The target is a carboxypeptidase-like regulatory domain-containing protein from a Chitinophagaceae bacterium.

Target sequence: MRKFVLITGLLLSGYIVHAQTYYAVMVLDAKDGSPITGATIKIKSTGVILVTSQSGNAVVQASPTDSLHIQSKGYKDREISLVNQSQAISIVMVSAPKIVASKPKKKKH

Starting minibinder sequence: MSKKARKILQQIQQIIQLIQELIEKLKEVEKELKKKKKKGKKKGKKERKFLRRMIRNIIQQIKDLDAQLQALIAALEAAD

Here is the predicted structure of the unmutated complex.
């Protein structure tokens, strides 16, 4: 049963695709690679929103012609097209604190 | 096969395919880390740390999907 289910799944994986593909999306801080918990991933065509886990991960089911809009507090928004994307997607987010900084002066902390 | 069981089987197929994609990604990142370690340059320390974190995260993704897969297999066996 275990091995037969695996073999059966392999044979059917490319055979029935009802306009949807699964994507493993990983959202990381661009500076140090730490996972970003609680980032929102919006599927543009449907408006469906998923949220990354504590490990910075979400499984997204979307059309391979769609786009994702990724948002997280303190980070610049990102939009990516799924066209020609691998199903294993790494998204790095750049911090976006207020650029009109209340503290632009050189001060050590 | 029931409609519920067919839906579970389709999910199993998709999860297996996703695990395969992640394993391929893992191999790529591991190869890249190996290249950076061979150079032994201190300039690459931050990049090596980033790649190690990425590897840990990909491994966690695979573990989470494997747990999902096992739950789906159990659900398929219990279906009708």

All structures and binding outcomes here are computed predictions, and none has been measured.

## Candidate 1: Three aromatic side chains

What does Q20F/L22F/F50Y do to the starting binder, our first baseline?

Result: Computed binding goes down sharply. In the baseline, binder Leu22 sits against target Ala24 and Ala88, binder Phe50 covers target Leu28, Ala30, Asp32 and Gly33, and binder Gln20 has no lasting partner. The candidate cannot be placed reliably, so crowding at either contact is only a guess.

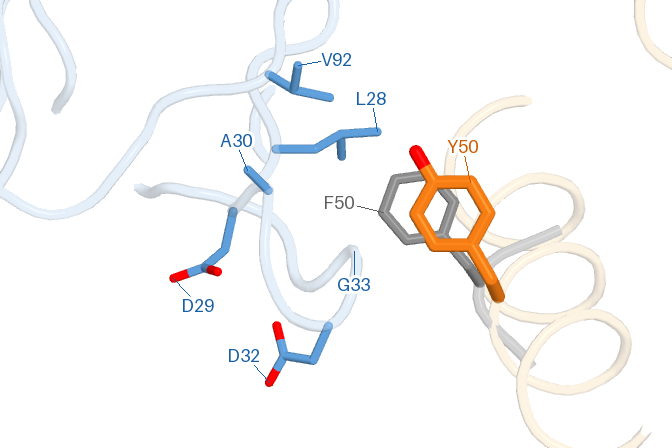
F50Y near target Leu28, Ala30 and Asp32, with the old side chain gray, the new one orange and target residues blue. Only one of the repeated predictions is pictured each time, with dashes for its possible hydrogen bonds; a bond that most other predictions lack is treated as absent in the text.

## Candidate 2: Two glutamines

Does Q13R/Q61N make a difference?

Result: Predicted binding is about the same, and the baseline stays. Binder position 13 makes no steady contact either way. The shorter Asn61 still touches target Asn57 but loses glutamine's hydrogen bond to it, while binder Phe50 slips off target Leu28.

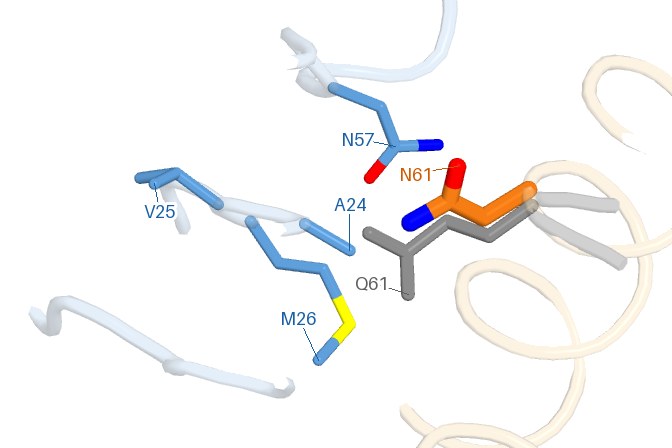
Q61N beside target Met26 and Asn57.

## Candidate 3: Polar rings

How does L22H/F50Y/R53Y fare?

Result: It is predicted to impair binding severely, and no dependable pose emerges. Tyrosine cannot reproduce binder Arg53's salt bridge to target Asp32, and histidine brings polarity to binder Leu22's nonpolar contact. Any of the three mutations could contribute.

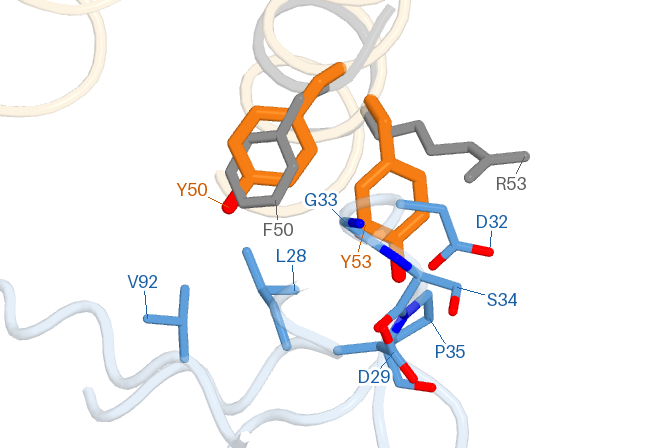
F50Y/R53Y overlaid on the baseline pose, near target Leu28, Asp32 and Gly33.

## Candidate 4: A pair of leucines

What happens with Q13L/F50L?

Result: The modelled interaction gets much weaker. Binder position 13 still has no steady partner, and Leu50 only grazes target Asp29, Asp32 and Gly33. Phenylalanine's broad, flat ring probably covers this loop in a way that branched leucine cannot.

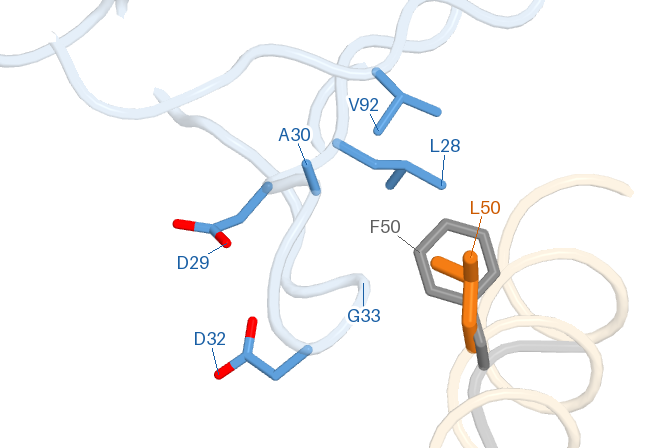
F50L beside target Asp29, Asp32 and Gly33.

## Candidate 5: Along the second helix

What is the effect of F50Y/M54W/I73M?

Result: The candidate is far inferior by the score and has no trustworthy pose. Binder Phe50 and Met54 both rest on target Leu28 in the baseline, while binder Ile73 makes no regular contact. Enlarging both neighbours may overfill their shared patch.

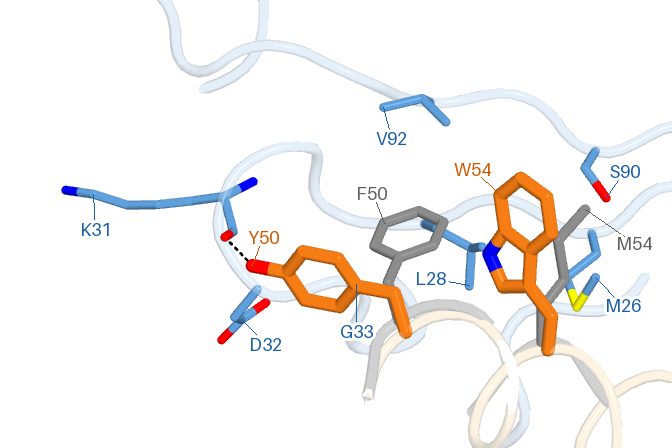
F50Y/M54W near target Met26, Leu28 and Val92.

## Candidate 6: An arginine and two alanines

Where does Q13R/L18A/K31A lead?

Result: Computed binding drops steeply. Of the three original residues, only binder Leu18 engages the target, at Tyr22, Tyr23, Ala24, Val59 and Gln87. Alanine offers less packing surface, but with three mutations and an uncertain pose, the loss cannot be assigned to it alone.

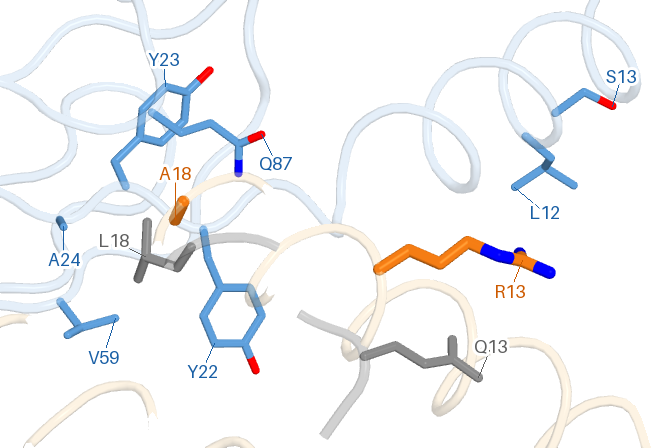
L18A/Q13R with target residues including Tyr22, Ala24 and Val59.

## Candidate 7: An amide and an acid

How does the binder respond to L18Q/D64E?

Result: The pair is expected to reduce affinity greatly, and the binder's placement becomes unclear. Binder Asp64 only brushes target Ser55 in the baseline. Gln18 is the likelier cause, since its amide could be costly to bury beside target Ala24 and Val59.

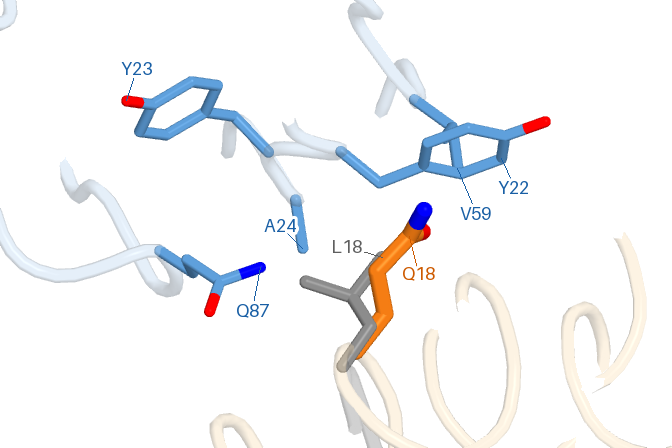
L18Q overlaid on the baseline pose, near target Tyr22, Ala24 and Val59.

## Candidate 8: Leucines and a charge reversal

What comes of F50L/I73L/E77K?

Result: The modelled interaction weakens drastically, leaving no reliable pose. Binder Ile73 and Glu77 have no steady target contacts to lose. As in candidate 4, suspicion falls on removing the Phe50 ring from the target loop around Asp32.

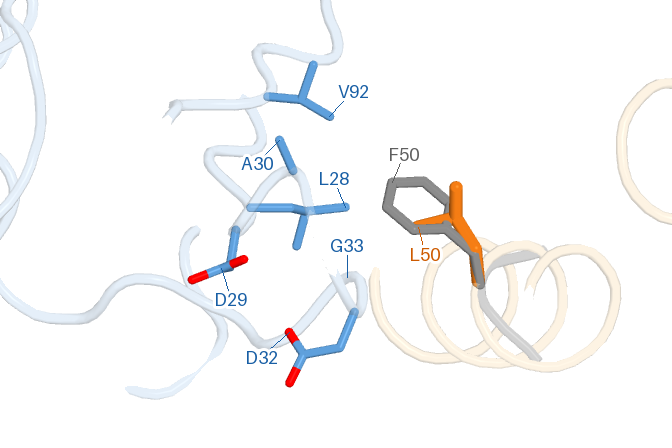
F50L near target Leu28, Ala30 and Asp32.

## Candidate 9: One mutation on each helix

Does Q11E/Q61N shift the prediction?

Result: Computed binding goes up, and this becomes the baseline. Binder Gln11 only skims target Tyr22, whereas Glu11 packs against it. Binder Asn61 again keeps contact with target Asn57 without the hydrogen bond. Elsewhere, binder Asn57 gains target Leu28 as binder Phe50 loses it, and binder Gln60 reaches target Ser55.

Since Q61N was part of a neutral pair in candidate 2, Q11E is the more plausible contributor, though it is never tested alone.

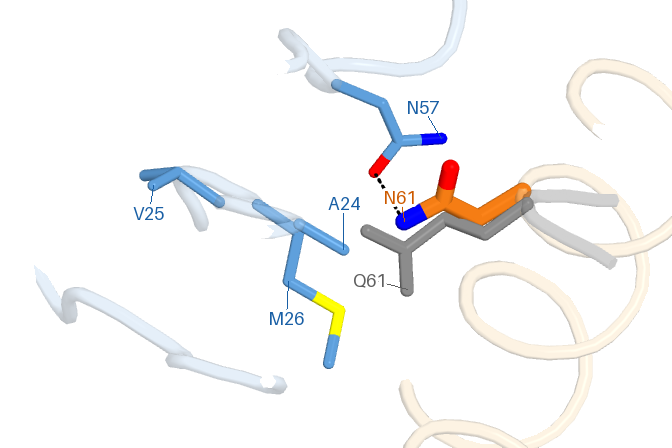
Q61N with target Ala24, Val25, Met26 and Asn57.

## Candidate 10: Two alanines and a methionine

What does L18A/E21A/N57M do to the new baseline?

Result: It is predicted to improve binding, and all three mutations are carried forward. Binder Met57 gives up asparagine's hydrogen bond to the target Ser55 backbone. It keeps target Met26 and Leu28, adds Pro35 and Gly56, and forms a backbone hydrogen bond with target Asn57. A flexible, nonpolar chain seems well suited to this largely hydrophobic patch.

Binder Ala18 retains only light contact with target Tyr22 and Gln87, while binder Ala21 touches target Ala88 as well as Gln87. Binder Gln14 gains hydrogen bonds to target Gln87 and the Tyr22 backbone, and binder Leu22 reaches target Met26. In exchange, binder Gln17 loses its hydrogen bond to target Gln87, and binder Arg53 and Met54 stop packing against target Asp32 and Met26, respectively.

L18A also appears in the much weaker candidate 6, so its effect may depend on its neighbours or be outweighed here.

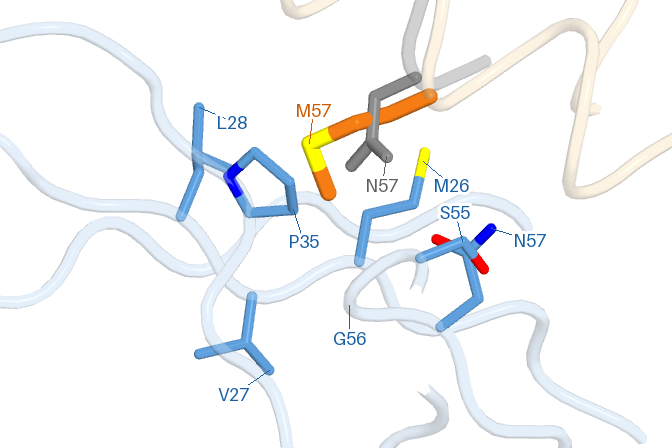
N57M among target Met26, Leu28, Pro35 and Gly56.

## Candidate 11: Glycine and leucine

How does Q17G/K25L compare?

Result: It is far inferior by the score. Binder position 17 grazes target Gln87 either way, but Leu25 loses most of lysine's packing against target Met26 and Ala88. Leucine may lack the reach, and glycine may also destabilize the helix.

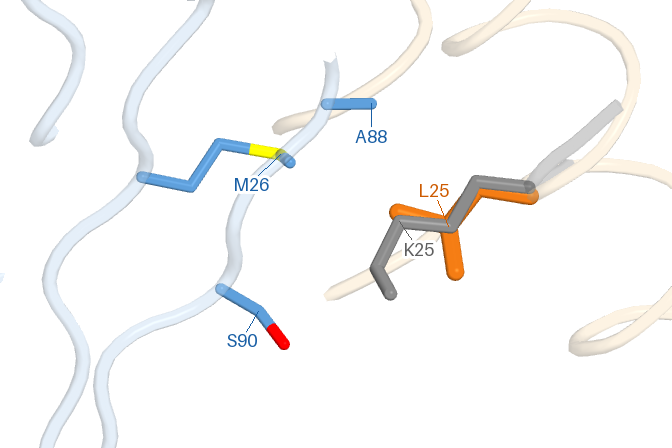
K25L near target Met26, Ala88 and Ser90.

## Candidate 12: Three polar side chains

What follows from K27R/M54K/I73Q?

Result: Predicted affinity falls a long way, with no convincing pose. Only binder Met54 has a steady target contact to lose, with Leu28. Putting a charge against that hydrophobic side chain is a plausible cause.

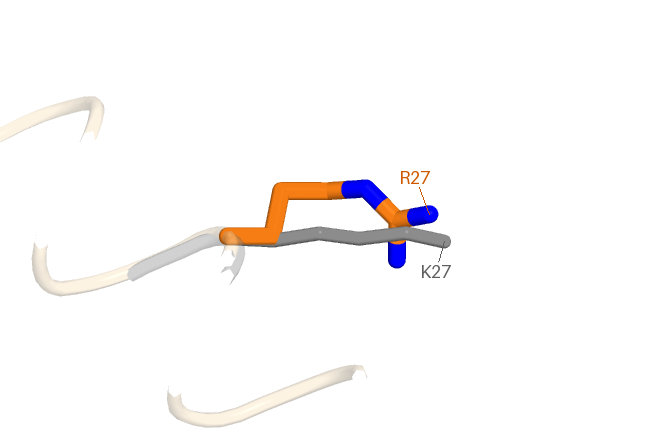
K27R overlaid on the baseline pose, with no target residue close enough to draw.

## Candidate 13: Exchanging charges

What if the binder carries K25D/E28R?

Result: Computed binding goes down dramatically, and the docking is uncertain. Binder Glu28 has no regular partner, but Lys25 lies against target Met26 and Ala88. A short aspartate probably cannot replace lysine's long hydrocarbon stem.

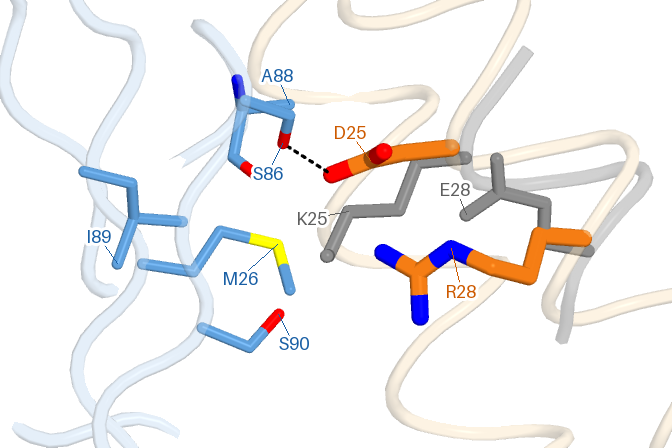
K25D/E28R near target Met26, Ser86 and Ala88.

## Candidate 14: Along the first helix

How does Q14I/A21Q/K25N perform?

Result: It is expected to reduce affinity substantially and yields no clear pose. Isoleucine's side chain cannot make binder Gln14's hydrogen bonds to target Tyr22 and Gln87. The other mutations alter two contacts with target Ala88, so the cause may be shared.

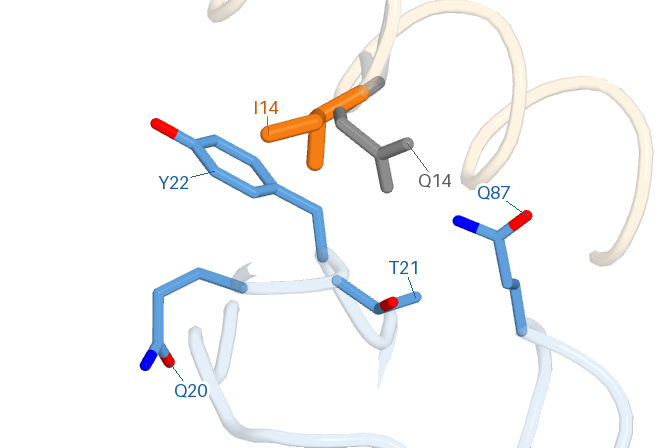
Q14I overlaid on the baseline pose, near target Thr21, Tyr22 and Gln87.

## Candidate 15: Hydrophobic exchanges

Does I15M/L22M/L65V matter?

Result: The modelled interaction gets weaker. Binder Met15 preserves the contact with target Tyr22, but binder Met22 loses target Met26 while keeping Ala24 and Ala88. Binder Val65 hardly reaches target Val59, which leucine packed against, and binder Gln14 loses its hydrogen bond to target Gln87. Shape appears to count even among nonpolar residues.

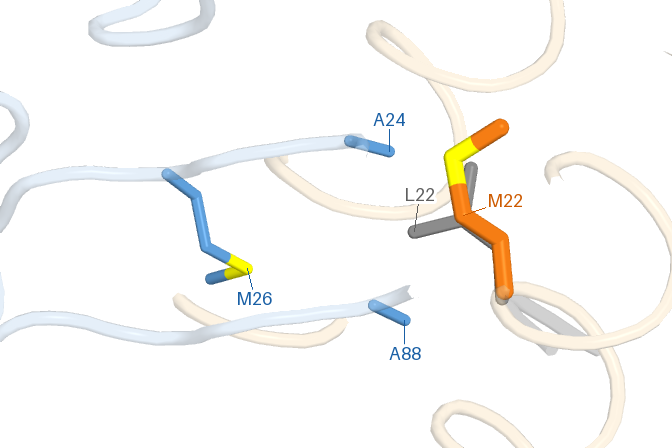
L22M beside target Ala24, Met26 and Ala88.

## Candidate 16: Moving an arginine

What does Q17M/R53M/M54R bring?

Result: It is predicted to impair binding heavily. Binder Met17 packs more fully on target Gln87, and binder Met53 touches target Gly33 and Ser34, but arginine's salt bridge and hydrogen bond to target Asp32 vanish. Binder Arg54 trades packing on target Leu28 for a hydrogen bond to Ser90, and binder Phe50 loses target Ala30. The new contacts apparently do not repay these losses.

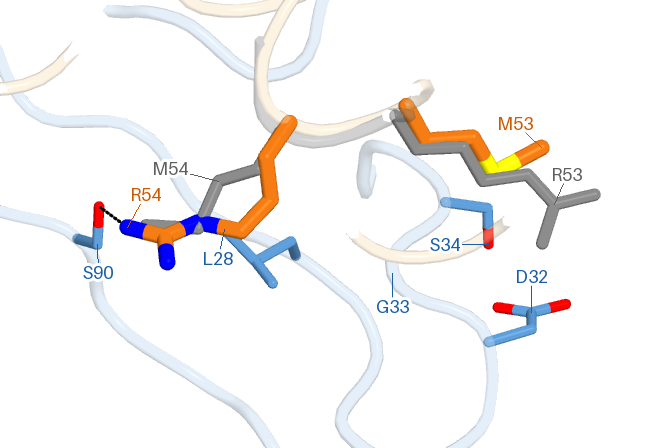
R53M/M54R with target Leu28, Asp32, Ser34 and Ser90.

## Candidate 17: Tryptophan and arginine

How does L22W/K25R turn out?

Result: Computed binding plunges, and the binder has no dependable placement. Binder Leu22 and Lys25 share target Met26 and Ala88 in the baseline, and that space may be too tight for two larger side chains.

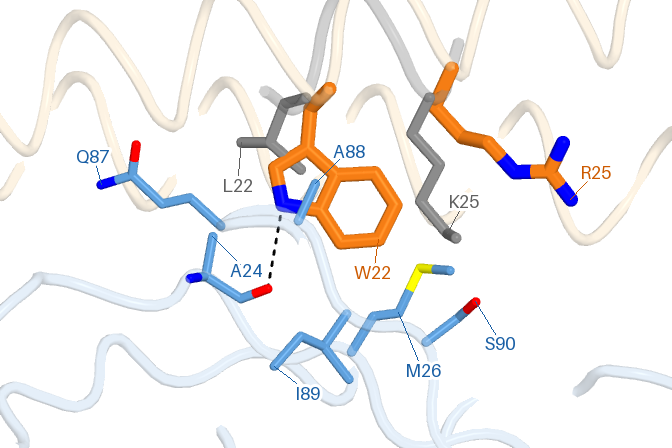
L22W/K25R near target Ala24, Met26 and Ala88.

## Candidate 18: Leucine and glutamine

What changes with A21L/F50Q?

Result: The modelled interaction becomes far weaker, with the pose unresolved. Binder Leu21 may crowd target Gln87 and Ala88 where alanine fits, while Gln50 removes the ring that covers the target's Asp32 loop. Their effects cannot be separated.

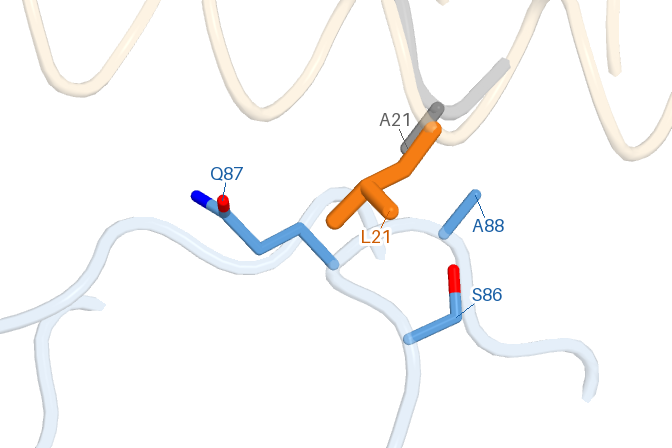
A21L overlaid on the baseline pose, beside target Ser86, Gln87 and Ala88.

## Candidate 19: Rearranging polarity

What is predicted for Q14I/I15T/L22Y?

Result: Expected affinity is much lower, and no reliable pose appears. The mutations remove binder Gln14's hydrogen-bonding amide, shrink binder Ile15 beside target Tyr22, and put a bulky ring where binder Leu22 meets target Ala24, Met26 and Ala88. Each could play a part.

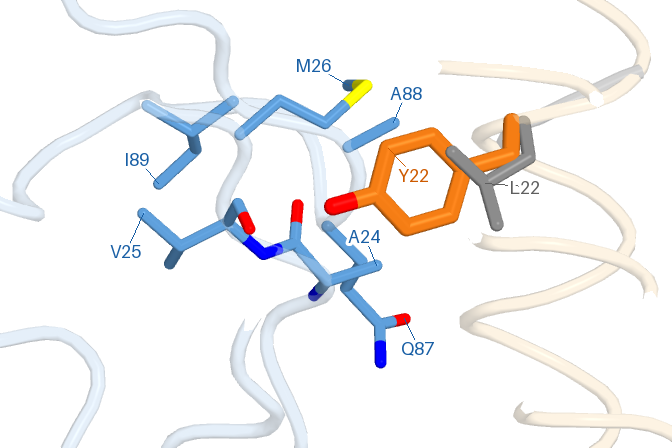
L22Y overlaid on the baseline pose, near target Ala24, Met26 and Ala88.

## What the predictions favor

The best design is candidate 10, which carries Q11E/L18A/E21A/N57M/Q61N. It has a confidently modelled interface and is predicted to bind far better than the start.

Final sequence: MSKKARKILQEIQQIIQAIQALIEKLKEVEKELKKKKKKGKKKGKKERKFLRRMIRMIIQNIKDLDAQLQALIAALEAAD

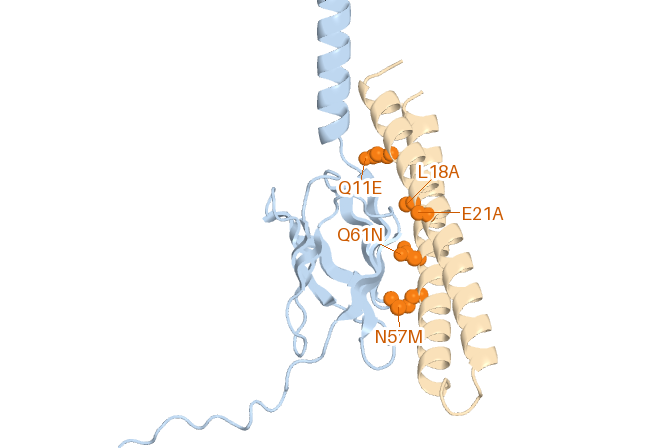
The final complex, with the target pale blue, the binder pale orange and side chains that differ from the start as orange spheres.

On the binder's first helix, the predictions favor surrounding target Tyr22 with hydrogen bonds from Glu11 and Gln14 and nonpolar packing from Ile15. Further along, a small Ala21, a medium-sized hydrophobic Leu22 and a long Lys25 fit the target surface around Ala88.

On the second helix, they favor Phe50 over the target's Asp32 loop, a positive Arg53 to pair with that aspartate, and flexible, nonpolar Met54 and Met57 against target Leu28. Binder Ile58 and Leu65 extend the hydrophobic contact to target Met26 and Val59, while the binder's polar Gln60 and Asn61 meet target Ser55 and Asn57.

The predictions argue against replacing binder Phe50, Gln14, Lys25 or Arg53, putting rings at position 22, or adding charge at position 54. Because every candidate combines mutations, these preferences are inferences from recurring patterns.